A binder for this site on a phage-related protein had to solve two chemical problems at once. One part of the surface was helical and largely hydrophobic. Beside it lay strands and loops where positive and negative charges sat close together, so that a charged side chain reaching for a partner could easily meet a like charge as well. All the structures and outcomes described here were predicted by computation, and none was measured in an experiment.

Target sequence: MNKNTKKLFMDCFEYLGQQALYQSKDKSYAVQILKRQPDKLYGVGEGHFVGKTLTLEVSVFDVLQPVIGDVFVVNGCKYRIHSPPLRDNSGMVWEINAMIMDN

Starting design, a 78-residue minibinder: QNAEGIRRIGRLFRDLAEELLEEKDKDLFYPLMDFFYREFSQLYREAKQSGGSEEEAEEIKKELEKQDKIQKIYERLQ

Co-folded model of the target and the binder:
């Protein structure tokens, strides 16, 4: 893969994304994510993503192989991956659906 | 997110897209455009929401238009 392509995606997540903590088995480290907004399901507007679910993107350079059960900590809230992660058309981005965890 | 960050990322996408156009690298061009439009369209919608920034929305729209011109050039060369 082109070095400029990797740099572009890493810069995009840095400038447009936010920090989260990725936790898998006995690993825990900081990554950059992009939150996805559903197109219309929950009445798009303020506050619609503070509930039970989170759809997010993370680069393959930050997380090589996310799996169901892995956790993202975002703004102090833990979200567990509940469906298989999907690669986008670029192959550089994971699209992830997660659900908030109970204490 | 501010107008400067929006312009910076837009320029990086345009620079890579133009490089792919010159090298005729079809395998990455459309996936890159797909990612750009997906992310910038969401940024535009967020900027138009209550509490958003009209200045950021205008900058995002400009970047989307610039990238659209490059895609149209690419399609003509097919």
């Amino acid at each position: 893969m082109n070095k400029n392509t990797k740099k572009l995606f890493m810069d995009c997540f840095e400038y447009l994304g936010q920090q989260a903590l990725y936790q898998s088995k006995d690993k825990s480290y900081a990554v950059q994510i992009l939150k996805r907004q559903p197109d219309k399901l929950y009445g798009v507007g303020e506050g619609h993503f503070v509930g039970k679910t989170l759809t997010l993107e993370v680069s393959v350079f930050d997380v090589l192989q996310p799996v169901i059960g892995d956790v993202f900590v975002v703004n102090g809230c833990k979200y567990r991956i509940h469906s298989p992660p999907l690669r986008d058309n670029s192959g550089m981005v994971w699209e992830i659906n997660a659900m908030i965890m109970d204490n | 997110q501010n107008a400067e960050g929006i312009r910076r990322i837009g320029r990086l996408f345009r620079d890579l897209a133009e490089e792919l156009l010159e090298e005729k690298d079809k395998d990455l061009f459309y996936p890159l455009m797909d990612f750009f439009y997906r992310e910038f369209s969401q940024l535009y919608r967020e900027a138009k929401q209550s509490g958003g920034s009209e200045e950021e929305a205008e900058e995002i729209k400009k970047e989307l238009e610039k990238q659209d011109k490059i895609q149209k050039i690419y399609e003509r060369l097919q």

The binder's first helix laid I9, L12, F13 and L16 against the target's helical face, around target L8. Its second helix brought L32 and F35 to target F9, then R38, E39 and Q42 to the region around target R36. Each trial was made on the best design so far, called the template, and compared with it.

Trial 1 made the substitution E39->R, and predicted binding was about the same. Binder E39, on the second helix, had formed a salt bridge with target R36 while lying near the like charge of E57. Arginine paired with E57 instead, hydrogen-bonded to the backbone of target K35 and kept the packing on L34. With both charges on offer, one pairing apparently replaced the other at little cost. The template kept E39.

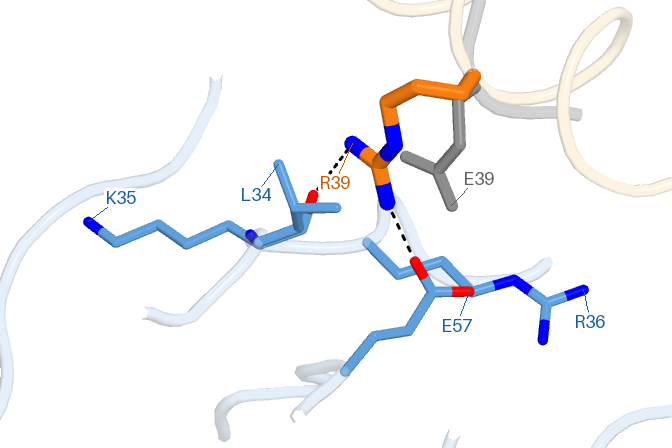
E39->R near target L34, K35, R36 and E57, with the old side chain gray, the new one orange and target residues blue. Only one of the repeated predictions is pictured each time, with dashes for its possible hydrogen bonds; a bond that most other predictions lack is treated as absent in the text.

Trial 2, R38->E, gave a far poorer predicted binder. The neighboring binder R38 had packed against target R36, despite their shared charge, and formed salt bridges with E57 and D88. With glutamate there, the complex could not be modelled reliably. An acid facing those acids probably turned attraction into repulsion, and R38 stayed.

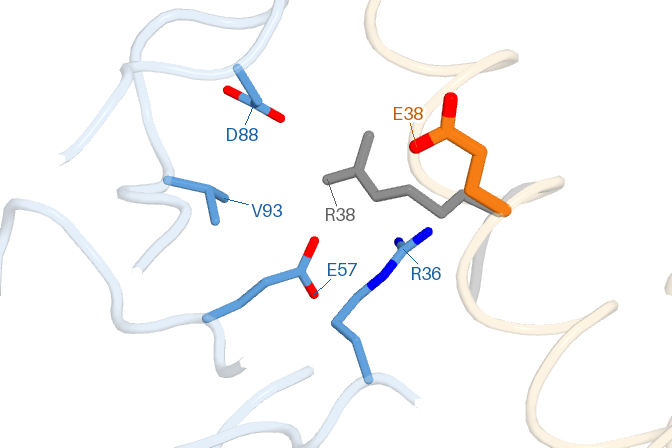
R38->E with target R36, E57, D88 and V93.

In trial 3, Q1->W was disfavored by the calculation. At the binder's N-terminus, glutamine had rested on target L16 and hydrogen-bonded to its backbone. Tryptophan kept the packing without the bond. Its large ring found no new partner and may have been awkward here, although whether the lost bond also mattered was unclear. It was not kept.

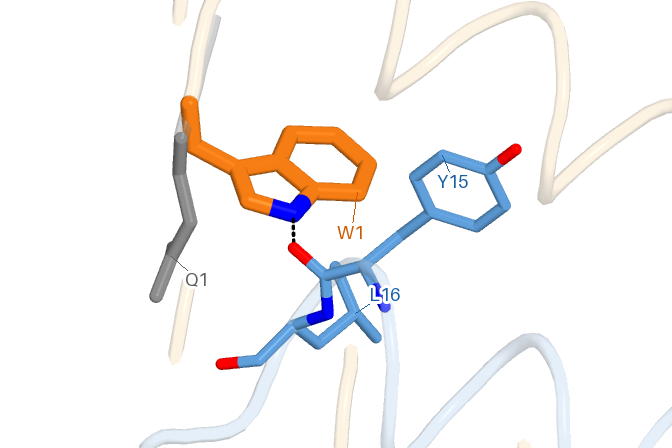
Q1->W beside target Y15 and L16.

Trial 4 tested F35->L, which the calculation strongly disfavored. From the second helix, binder F35 had packed against target F9, C12 and V93, spanning helix and strand. The leucine variant had no dependable binding arrangement. Leucine is also hydrophobic, so the likely loss was the reach and flat surface of the aromatic ring. F35 was retained.

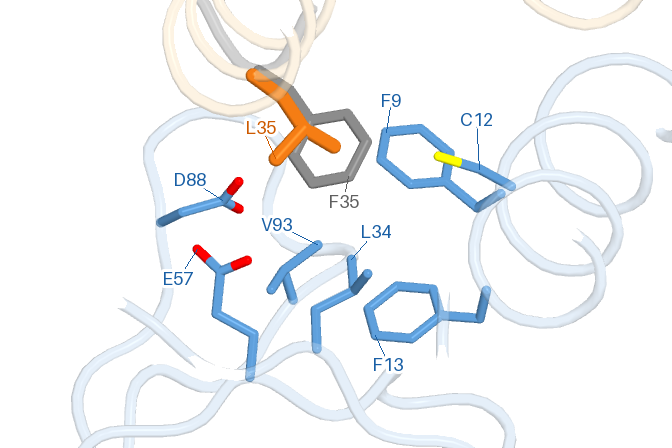
F35->L, with the variant laid onto the earlier design's pose, among target F9, C12, F13, L34, E57, D88 and V93.

With L16->D, trial 5 produced a poorer predicted binder. Binder L16, on the first helix, had lain against target T5 and L8. Aspartate still touched L8 and made a hydrogen bond to T5, but that probably did not repay the cost of taking water away from a charge beside a hydrophobic surface. The leucine remained.

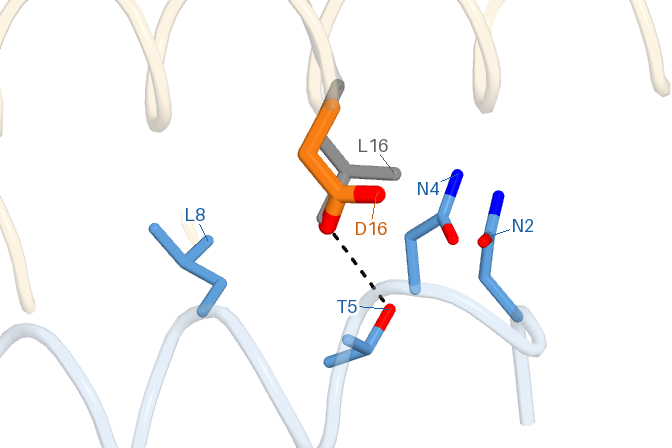
L16->D with target N2, N4, T5 and L8.

Trial 6 combined R8->L and L12->F, and the result was a much poorer predicted binder. Both positions were on the first helix, where R8 had packed on and hydrogen-bonded to target Y15, and L12 had met target L8 and D11. No trustworthy complex emerged for the variant. Losing the polar group at 8 or crowding the interface at 12 could each have been responsible, and both substitutions were dropped.

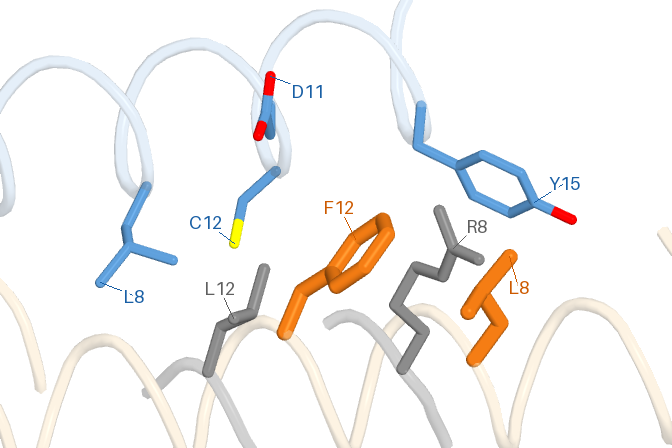
R8->L and L12->F near target L8, D11, C12 and Y15.

Trial 7 paired Q42->V with Q49->W and was heavily disfavored by the calculation. Binder Q42, on the second helix, had hydrogen-bonded to target R36 and to the backbone of K35 and Q37. Valine, short and without a polar side chain, only grazed K35 and R36. In the following loop, Q49 had brushed target Q37, whereas tryptophan made no lasting contact. The lost hydrogen bonds were the more obvious suspect, though the pair did not isolate them. Neither substitution was kept.

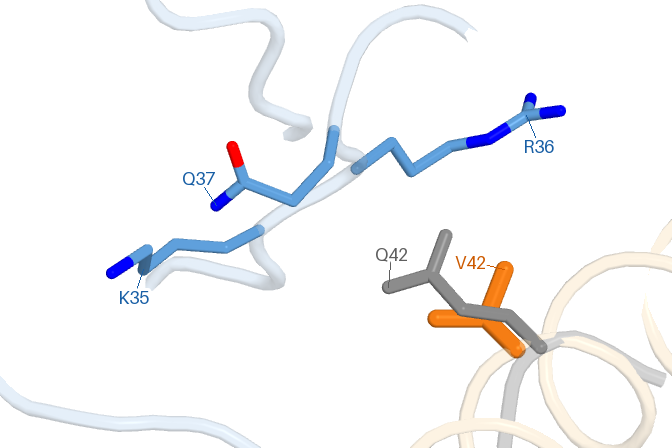
Q42->V with target K35, R36 and Q37.

The substitution in trial 8, P31->G, yielded a better predicted binder. Proline in the second helix had packed on the target loop at N89 and S90, which glycine hardly reached. Meanwhile binder D34 gained a hydrogen bond to N89, and F35 gained packing on target L34. Removing the rigid ring may have let the helix settle more closely, so that a lost contact benefited its neighbors. This design became the template.

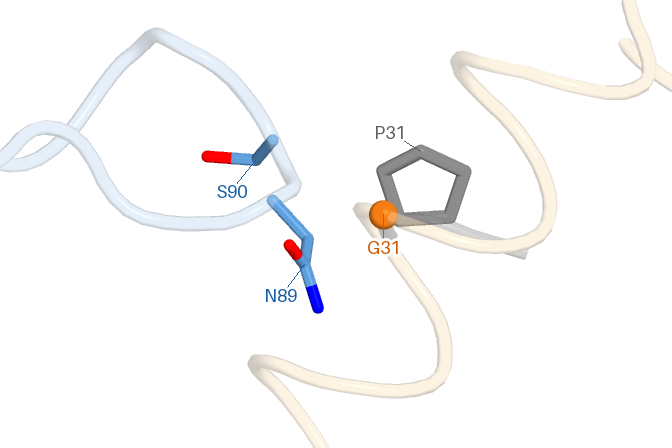
P31->G next to target N89 and S90.

Trial 9 introduced L12->S and was favored by the calculation. Binder L12 had packed against target L8 and D11, while serine made only a glancing contact with L8. The contacts alone did not explain the gain. A small polar residue may have suited the neighborhood of charged D11 better than a bulky hydrophobic one, which would also fit the result with phenylalanine in trial 6. S12 joined G31 in the template.

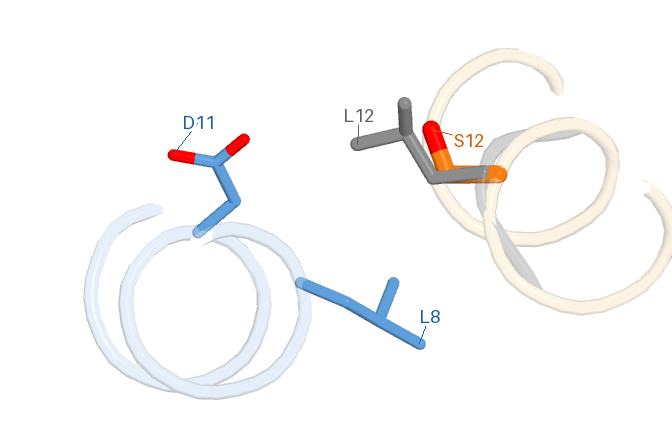
L12->S with target L8 and D11.

Trial 10, E19->P, left the design a far poorer predicted binder. In this template, binder E19 on the first helix hydrogen-bonded to target N2 and N4. Proline lost steady contact with the target, and new packing by binder L28 on target M1 and by R38 on D88 did not compensate. Proline also lacks the backbone NH that a helix needs, so both lost bonds and helix distortion may have contributed. E19 stayed.

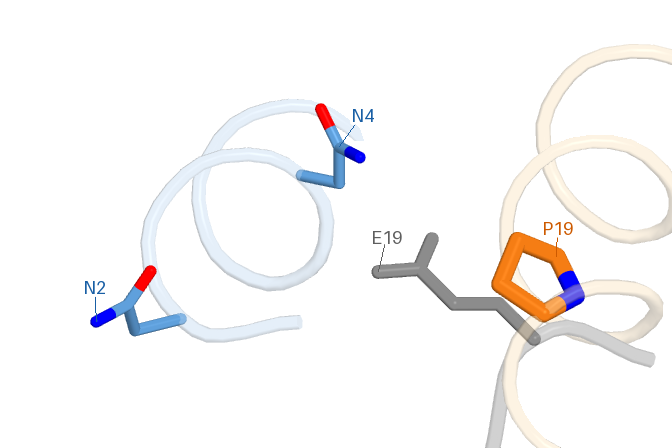
E19->P near target N2 and N4.

In trial 11, L32->V together with D34->G made a poorer predicted binder. On the second helix, valine still packed on target F9, as leucine had. Binder D34 by now touched target N89 only lightly, and glycine gave up even that. Both new residues favor helices less than those they replaced, which offered one possible reason, but the cost could not be assigned to either. The template was unchanged.

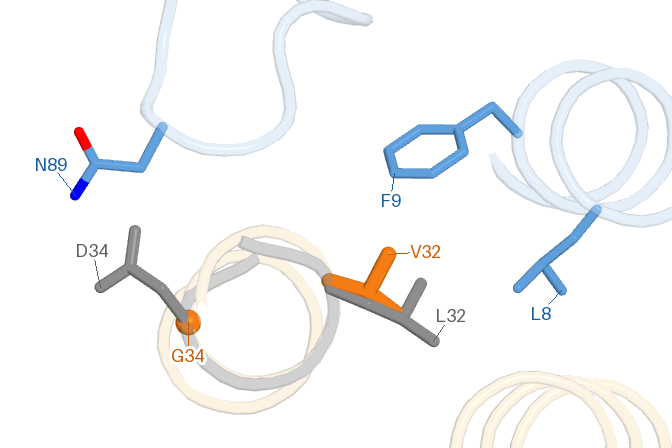
L32->V and D34->G with target L8, F9 and N89.

Trial 12 tried L32->K, and the calculation disfavored it by a wide margin. Lysine also packed on target F9, but brought a charge to that hydrophobic patch. Although some contacts appeared elsewhere, binder F13 lost its packing on target C12, E39 its salt bridge with R36, and Q42 its hydrogen bond to R36. Accommodating the charge may have shifted the whole interface. L32 was kept.

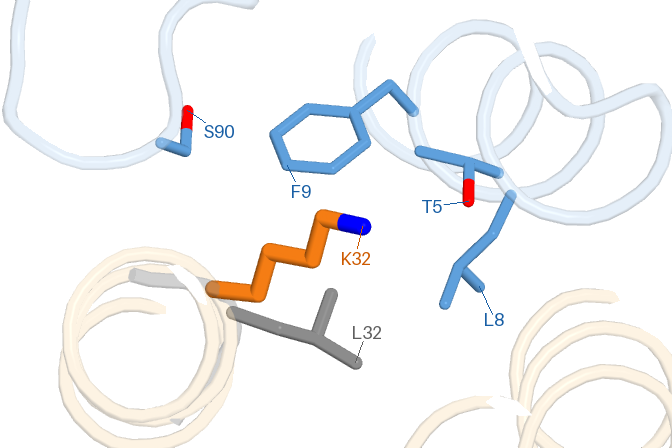
L32->K among target T5, L8, F9 and S90.

Trial 13 brought together E4->P and F36->V, a pair that was disfavored. Neither position, on the first and second helices respectively, held a steady target contact before or after. Yet contacts moved elsewhere: binder I9 left target Y15 and gained L16, and F13 left C12. The effect was presumably indirect, perhaps through the binder's own helices or core, and both substitutions were discarded.

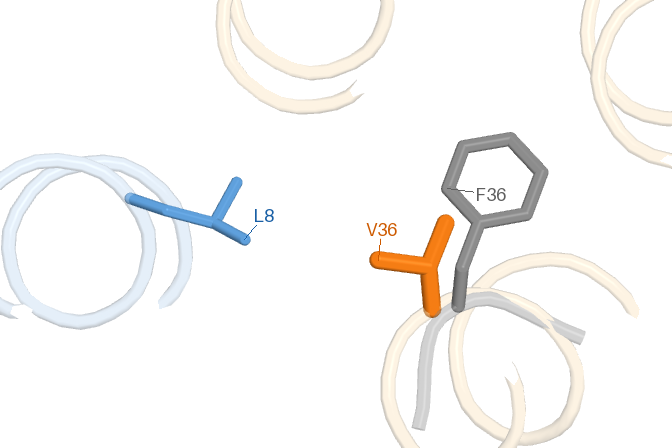
F36->V with target L8.

Trial 14 made R38->E on the current template, and it was a far poorer predicted binder. Binder R38 now formed salt bridges with target E57, D88 and E95. Glutamate did pair with target R36, but gave up the whole acidic cluster, and binder E19 lost its hydrogen bond to N2. Together with trial 2, this suggested that the acids, more than R36, set the preferred charge here. Arginine remained.

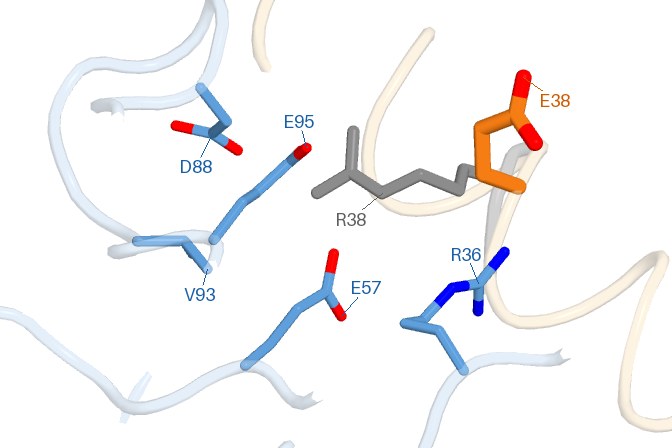
R38->E with target R36, E57, D88, V93 and E95.

Trial 15 joined Q1->P to L28->F, and the calculation favored the combination. Binder Q1 had by this stage been merely brushing target Y15, whereas proline packed on target L16, which binder I9 also regained. On the second helix, L28 had skimmed target T5, S90 and M92, while phenylalanine packed on T5. Firmer nonpolar contact at both positions plausibly helped, though neither could be credited alone. Both substitutions entered the template.

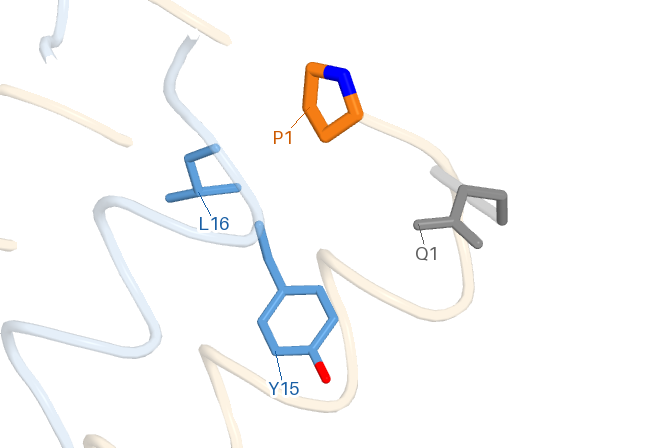
Q1->P beside target Y15 and L16, with the old binder laid onto the new pose.

For trial 16, E18->K, the calculation showed no real preference. Neither side chain at this first-helix position stayed in contact with the target, which probably explained why reversing the charge mattered so little. E18 was left in place.

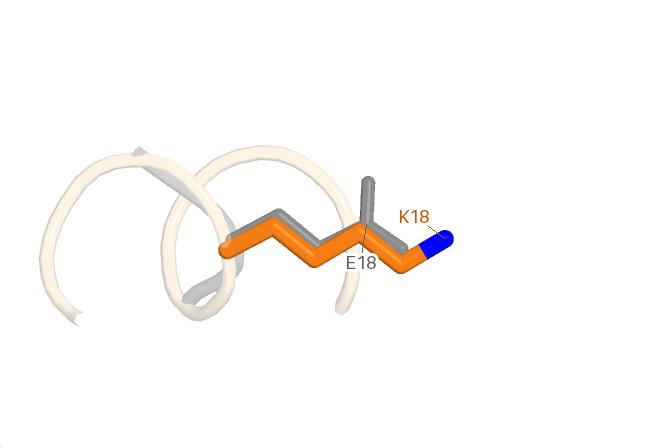
E18->K, with no target residue close enough to be drawn.

Trial 17 tested R8->Q, and predicted binding was essentially unchanged. Glutamine packed on target Y15 and hydrogen-bonded to it, just as binder R8 had. The position therefore seemed to need no positive charge, provided a polar side chain could reach the tyrosine. The template kept R8.

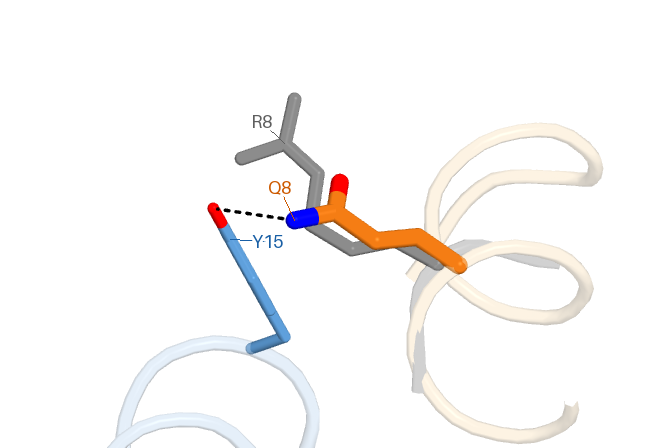
R8->Q against target Y15.

The best design overall came from trial 15 and carried Q1->P, L12->S, L28->F and P31->G. It was a far better predicted binder than the starting design, and its interface was modelled with confidence.

Final design: PNAEGIRRIGRSFRDLAEELLEEKDKDFFYGLMDFFYREFSQLYREAKQSGGSEEEAEEIKKELEKQDKIQKIYERLQ

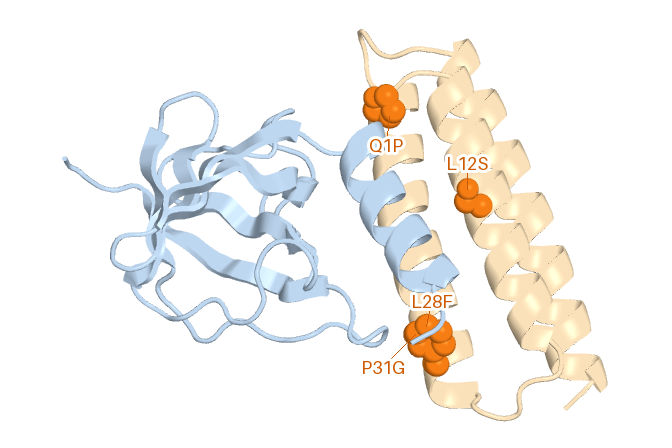
The whole final complex, with the target pale blue, the binder pale orange and the side chains that differ from the start as orange spheres.

On the hydrophobic part of this target, the predictions favored an aromatic ring at binder position 35, against target F9, C12, L34 and V93, and leucines at 16 and 32, where charged replacements were disfavored. Binder I9 and F13 also packed on this face but were never varied. P1 and F28 were favored as a pair. More bulk was not always preferred: the calculation favored a small polar residue at 12 and glycine over proline at 31.

On the polar parts, the predictions favored arginine at binder position 38, facing target E57, D88 and E95, and strongly disfavored an acid there. They also favored keeping E19, which hydrogen-bonded to target N2 and N4, over a proline, and probably Q42, which bonded to the target around R36. Position 8 accepted arginine or glutamine against target Y15, and positions 18 and 39 tolerated either charge. Even away from the target, the predictions advised caution with substitutions that might disturb the binder's helices or core.